The target is the UbiC transcription regulator-associated domain-containing protein of Falsochrobactrum shanghaiense.

Target sequence: MQRLGVDSRSRVIQSGVEPATSDVAAKLEIREGMPVLRHTALILGDDVPFLLTTRYFPLDLIPDFENRLLRGGSFTALLREEGLGPLQRASTVVGARMPQDEESGLLSCPHNAPLLAVSALGRLPGGRAVEWQHAVMNSLLIRLSFTS

Starting minibinder sequence: GIRITVTVERLSEEWARLSVRVKFTEAEQEALRKGEPLPDRPLQGDDPTVEVEIPFRRSAPAEAANIARQILEMFFPPLLDEIMAQVEAELAKL

This is the structural model for those sequences.
Amino acid sequence: MQRLGVDSRSRVIQSGVEPATSDVAAKLEIREGMPVLRHTALILGDDVPFLLTTRYFPLDLIPDFENRLLRGGSFTALLREEGLGPLQRASTVVGARMPQDEESGLLSCPHNAPLLAVSALGRLPGGRAVEWQHAVMNSLLIRLSFTS
Amino acid sequence: GIRITVTVERLSEEWARLSVRVKFTEAEQEALRKGEPLPDRPLQGDDPTVEVEIPFRRSAPAEAANIARQILEMFFPPLLDEIMAQVEAELAKL
């Protein structure tokens, strides 16, 4: 039973503190093995999974951060509440790749359909890297268009 | 001038499509990326646009808003409040 007022549009797949891999450490500009919060969520629309997103944050950025995220807080809102921000997107990369088996299961998408993959680095004013996000999208549902 | 355009198109009795389009100058894109003040330049017809299209059940507009928030935060976090206010306003018309 969902609690009253809790947003059920997201399902937390995994949340916890872990040592940074070499890739995550490079993105967040910390030493490999330093603790990071990893938060993975499945974003649904009327029980249809659209987006699987994993975010990595340096530890000690925001008080009680994991619990506030689990209660449905957005990272942007939490930064504002702490007087940090605004979040700047230093880079956003869009690509495509084939799903891993777990991703196909979670997104309910065919193994042979590419995912839209978006990776985004977030910095605070002053330059500190504070979020590395990798999201994959069901390409049969989400459409991104770029024109000029 | 940044221009945010949000539309909701009814596809059927059950389904709709949310479209969020952001038109901006190259100078504005750079300023947003760096967190700098936006330059005061009028949009031109050939200035770039990024659009996200999300199908959703008309019975579940809040879920469409959440999907849009999650995607657009990866591209335009300084604009997110303004984008989402327009998204919520368009979805309220259902």

All structures and changes in binding described here are computer predictions rather than laboratory measurements.

## Variant 1: strand and helix

What does Glu53→Arg/Gln70→Met do to the starting binder, our first reference?

Result: The variant scores far below the reference. Originally, binder Glu53 makes a backbone hydrogen bond with target Arg143, while Gln70, on helix 2, rests against target Ile43 and Leu51. The variant cannot be placed reliably, so repulsion between the two arginines is only a guess.

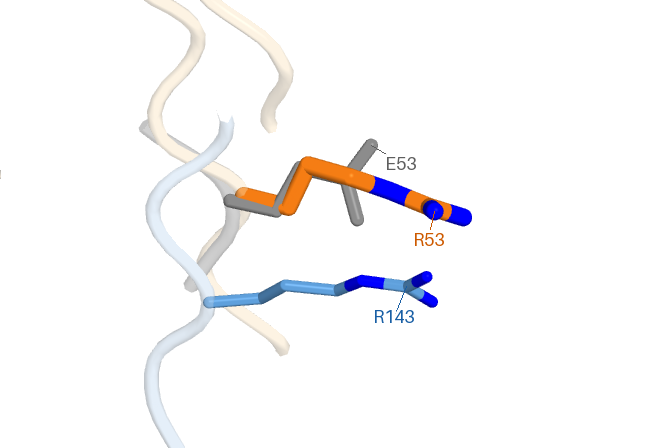
Glu53→Arg beside target Arg143, with the old side chain gray, the new one orange and the target blue. Here and below, any dashes link polar atoms that lie close in one sampled model; the text counts only contacts that most of the models share.

## Variant 2: two prolines and an amide

How does Pro55→Val/Gln70→Asn/Pro77→Asp fare?

Result: It ranks higher and becomes the reference. Unlike proline, binder Val55 has a backbone NH, and it gains a backbone hydrogen bond with target Leu141. In a binder loop, Asp77 turns simple contact with target Arg89 into a salt bridge, while Asn70 still meets target Ile43 and Leu51. Binder Ser59 also gains a hydrogen bond to target Asp46. The new bonds plausibly help, but no mutation can take sole credit.

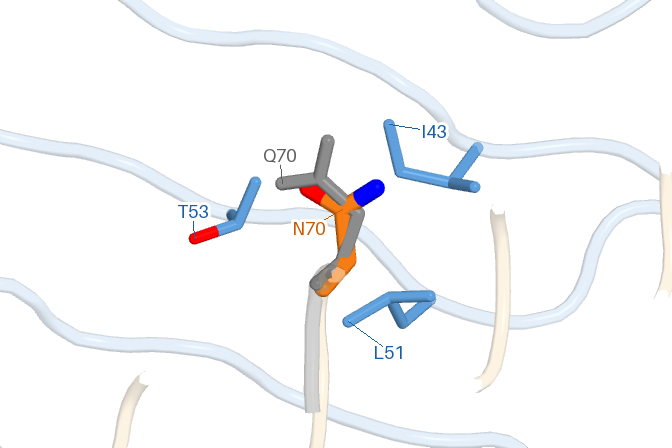
Gln70→Asn with target Ile43, Leu51 and Thr53.

## Variant 3: amide to acid

What follows from Ala60→Ile/Asn70→Asp?

Result: The calculation strongly disfavors it. The binder's loop residue Ile60 adds contact with target Gly45, but Asp70 leaves target Leu51 and only grazes Ile43. Binder Ser59 also loses its bond to target Asp46. A charge beside hydrophobic side chains is probably costly, although the loop change may contribute.

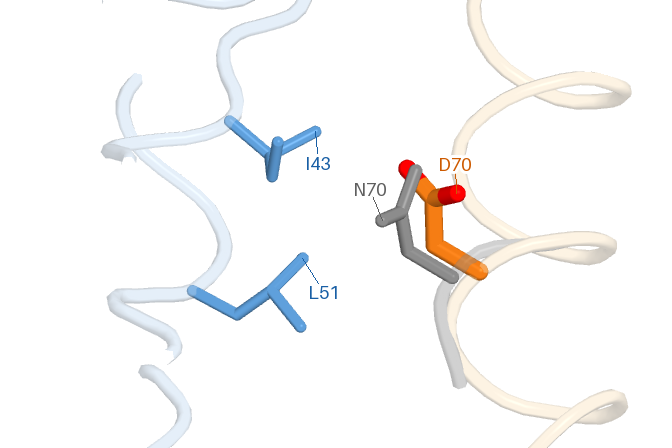
Asn70→Asp with target Ile43 and Leu51.

## Variant 4: shorter side chains

Does trimming two side chains, with Glu51→Asp/Asn70→Ser, matter?

Result: This variant is predicted to bind much more weakly. Binder Asp51 keeps the backbone bond to target Ser145, while Ser70 reaches target Leu51 but no longer Ile43. Serine may be too short to cover this patch, though so small a difference hardly explains the whole drop.

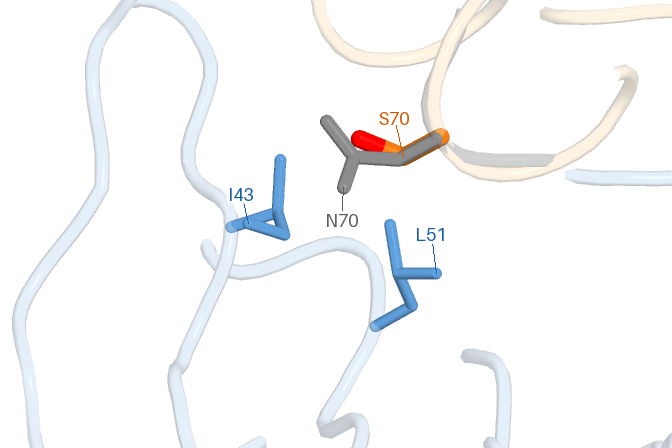
Asn70→Ser with target Ile43 and Leu51.

## Variant 5: neighbors on the strand

Thr49→Ser/Val50→Ile removes a carbon from one binder residue and adds one to the next. What happens?

Result: The pair scores above the reference and is carried forward. Ser49 preserves the backbone bond to target Thr147, and Ile50, like valine, lies against target Phe146. Isoleucine may fit that ring more fully, but the contact partners are unchanged and either mutation could be responsible.

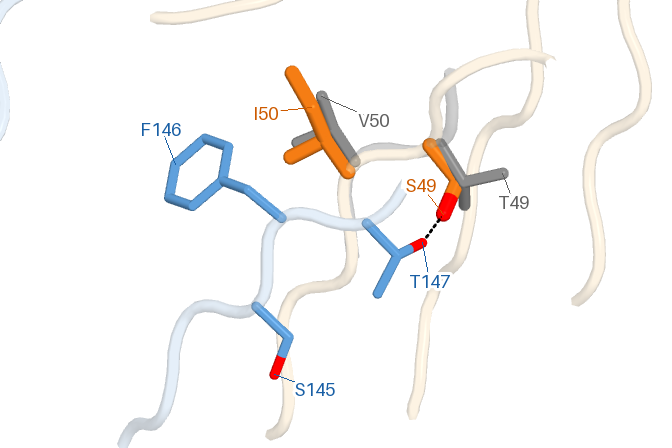
Thr49→Ser/Val50→Ile with target Ser145, Phe146 and Thr147.

## Variant 6: moving a ring

Where does Phe56→Leu/Met74→Phe rank?

Result: It ranks far lower. Binder Leu56 makes fuller contact with target Phe50. On helix 2, Phe74 retains methionine's contacts with target Val118, Ala120, Gln133 and Ala135 and adds Ser119. However, binder Phe75 shifts from target Phe146 to Leu144. A rigid ring may disturb its neighbor where flexible methionine does not.

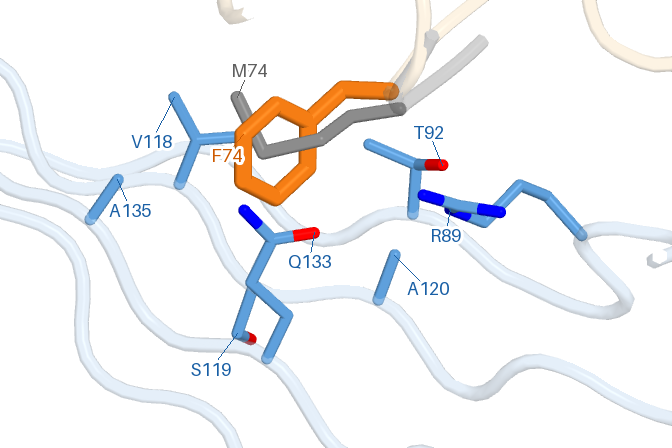
Met74→Phe among target Thr92, Val118, Ser119, Ala120, Gln133 and Ala135.

## Variant 7: two aromatics

What would you expect from Glu53→Trp/Asn70→Phe?

Result: Predicted binding is much weaker. Binder Trp53 keeps the contacts with target Arg143 but has no negative charge to complement it. Phe70 touches target Ile43 without Leu51, and contacts shift along the helix, with binder Ile67 leaving target Leu44. The ring may be too bulky here, even beside a hydrophobic patch.

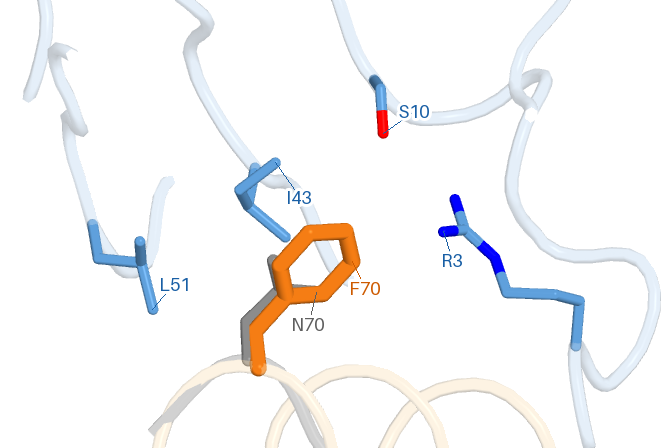
Asn70→Phe with target Arg3, Ser10, Ile43 and Leu51.

## Variant 8: one change in each of two helices

How does the calculation treat Lys34→Thr/Glu73→Asp?

Result: It scores about level with the reference, which stays. Binder position 34 only brushes target Gln88 with either side chain. Asp73 keeps the backbone bond to target Arg89 and adds a salt bridge, but also sits near the negative charge of target Glu131. Attraction and repulsion may cancel.

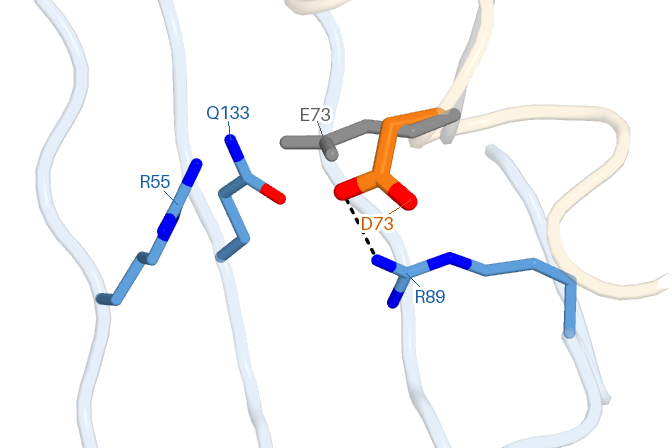
Glu73→Asp with target Arg55, Arg89 and Gln133.

## Variant 9: neutral replacements

What if Glu51→Tyr/Arg69→Asn removes two binder charges?

Result: The variant is heavily disfavored by the calculation. Tyr51 keeps the backbone bond to target Ser145 and now leans on that residue too. Asn69 hydrogen-bonds to target Arg3, whereas the old arginine had no consistent partner. Contacts are gained, so they do not explain the decline.

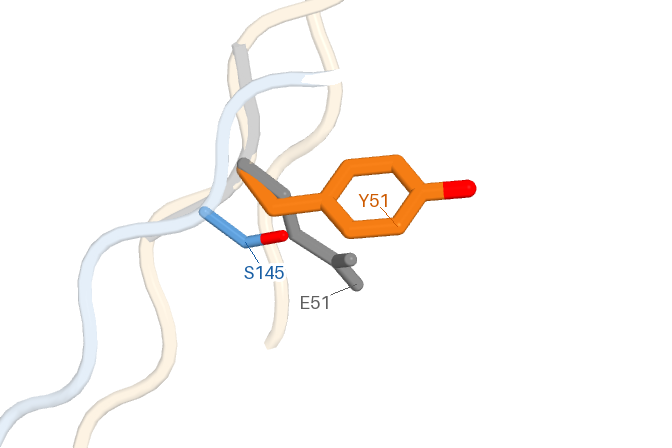
Glu51→Tyr beside target Ser145.

## Variant 10: rings on helix 2

How does the binder respond to Ala62→His/Ile67→Tyr?

Result: It falls far below the reference. Binder Ala62 sits at the fringe, near target Arg9, while Ile67 nestles against target Leu44 and Phe50. A larger, more polar tyrosine might crowd that site, but the variant yields no dependable bound arrangement in which to check.

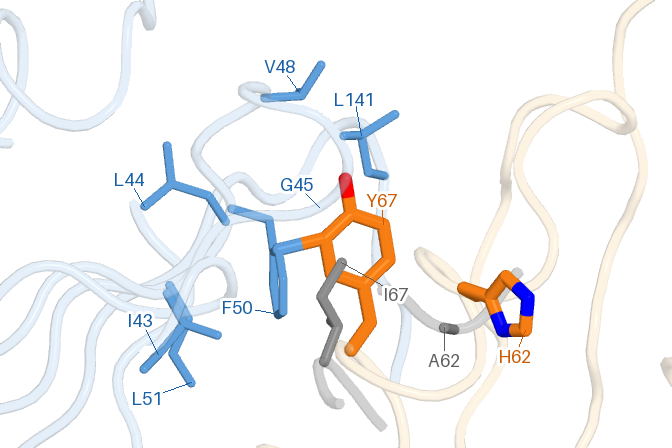
Ala62→His/Ile67→Tyr with target residues including Leu44, Val48, Phe50 and Leu51.

## Variant 11: small polar residues

What is the effect of Glu51→Ser/Arg57→Asn on binder strand 3?

Result: The variant ranks lower. Ser51 maintains the backbone bond to target Ser145. Asn57 offers target Asp46 a hydrogen bond in place of arginine's salt bridge, and binder Ser59 loses its bond to the same acid. Poorer pairing with that charge is a plausible cause.

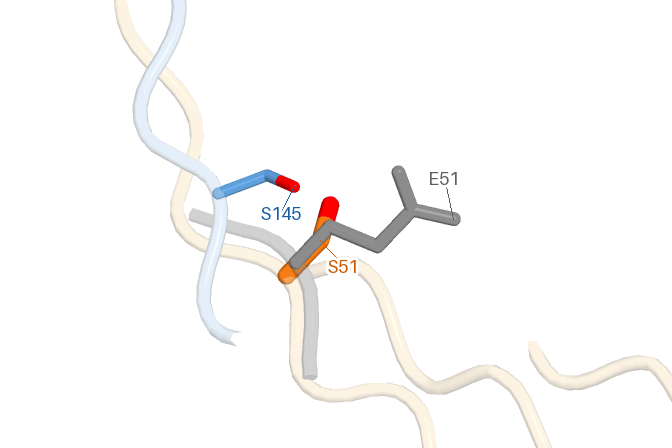
Glu51→Ser beside target Ser145.

## Variant 12: replacing two acids

Which way does Glu63→Arg/Asp77→Asn move the prediction?

Result: The binder is predicted to bind far more weakly. Arg63 stays against target Arg9, bringing like charges together, and lacks glutamate's hydrogen bond to the backbone of target Asp46. Asn77 still touches target Leu87 but gives up the salt bridge to target Arg89. Either lost acid could matter.

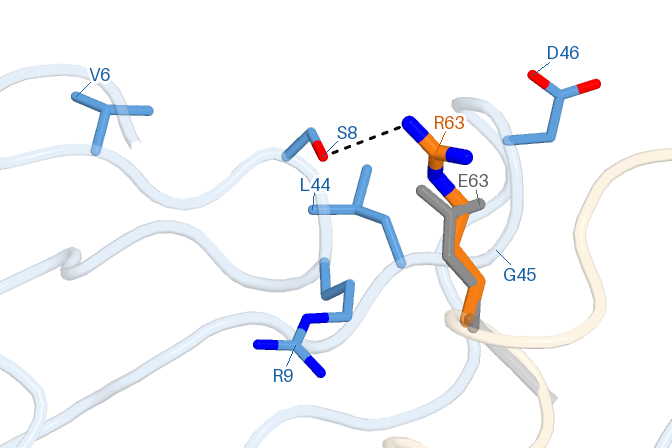
Glu63→Arg with target Ser8, Arg9, Gly45 and Asp46.

## Variant 13: a longer acid and an amide

What about Asp47→Glu/Met74→Gln?

Result: It scores far below the reference. Binder loop position 47 loses only a marginal contact with target Thr147. Gln74 keeps the backbone bond to target Thr92 and most of methionine's partners, but not target Ala135. Although similar in length, glutamine is probably too polar for this largely hydrophobic pocket.

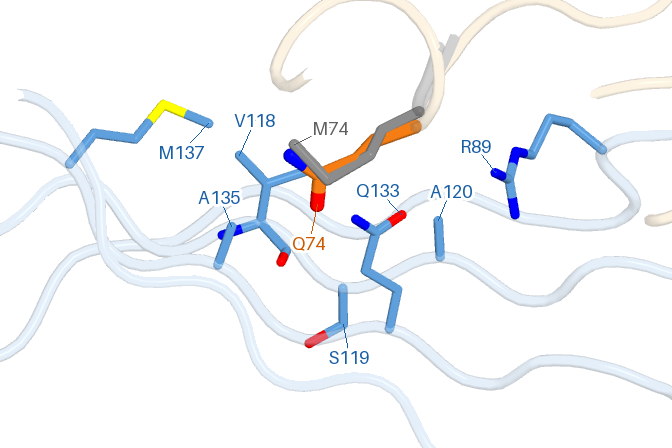
Met74→Gln among target Val118, Ala120, Gln133, Ala135 and Met137.

## Variant 14: strand and adjoining loop

How does Val55→Leu/Ser59→Arg compare?

Result: The calculation favors it, making it the new reference. Binder Leu55 keeps valine's backbone bond and contact with target Leu141. Arg59 replaces serine's hydrogen bond to target Asp46 with a salt bridge, joining binder Arg57 at that acid. This added charge pairing may explain the gain, though the larger leucine could share the credit.

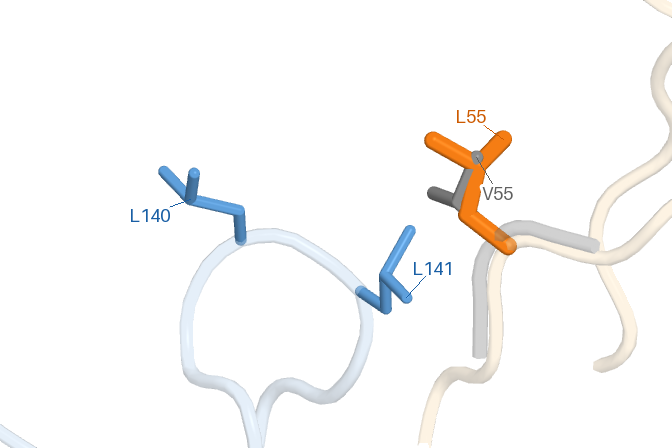
Val55→Leu with target Leu140 and Leu141.

## Variant 15: basic residues on helix 1

What comes of Leu32→Lys/Lys34→Arg?

Result: The ranking is essentially unchanged, and the reference stands. Binder Lys32 gains glancing contact with target Gln88 and Arg89, while Arg34 loses lysine's faint contact with target Gln88. Both positions seem too peripheral to matter much.

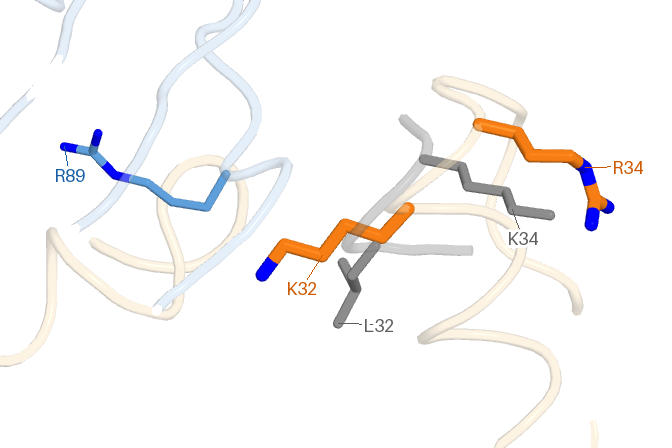
Leu32→Lys/Lys34→Arg with target Arg89.

## What this target wants

The best design is variant 14, which carries Thr49→Ser/Val50→Ile/Pro55→Leu/Ser59→Arg/Gln70→Asn/Pro77→Asp and ranks far higher than the start.

Final sequence: GIRITVTVERLSEEWARLSVRVKFTEAEQEALRKGEPLPDRPLQGDDPSIEVEILFRRRAPAEAANIARNILEMFFDPLLDEIMAQVEAELAKL

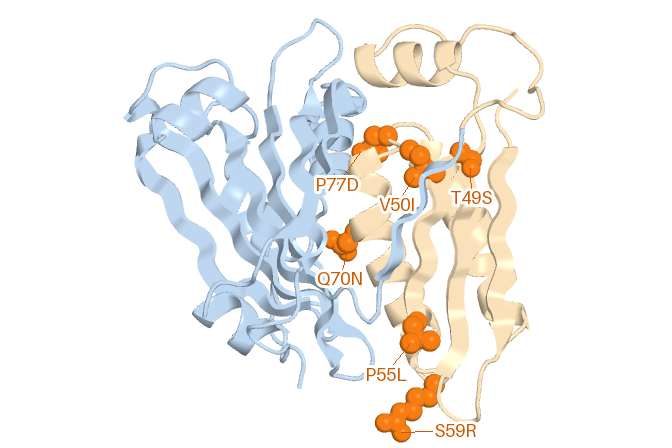
The final complex, with the target pale blue, the binder pale orange and side chains that differ from the start shown as orange spheres.

The predictions favor a binder strand whose positions 49, 51, 53 and 55 pair through the backbone with target Thr147, Ser145, Arg143 and Leu141, which argues against proline at 55. Between them, hydrophobic Ile50, Val52 and Ile54 cover target Phe146, Leu144 and Phe50.

On binder helix 2, they favor hydrophobic side chains of fitting size: Ile67 against target Leu44 and Phe50, Ile71 against target Met137 and Ile142, and flexible Met74 with Phe75 around target Val118. Compact, neutral Asn70 appears to suit the site beside target Ile43.

Around this core, the favored charges are binder Arg57 and Arg59 facing target Asp46, Asp77 facing target Arg89, and Asp81 facing target Arg80. Binder Glu63 bonds to the backbone of target Asp46.

The calculation disfavors variants with rings at binder positions 67, 70 or 74, glutamine at 74, methionine, aspartate or serine at 70, or replacements for Glu51, Glu53, Arg57, Glu63 or Asp77. Each of these mutations comes paired with another, so individual blame remains an inference, and added contacts alone do not ensure tighter predicted binding.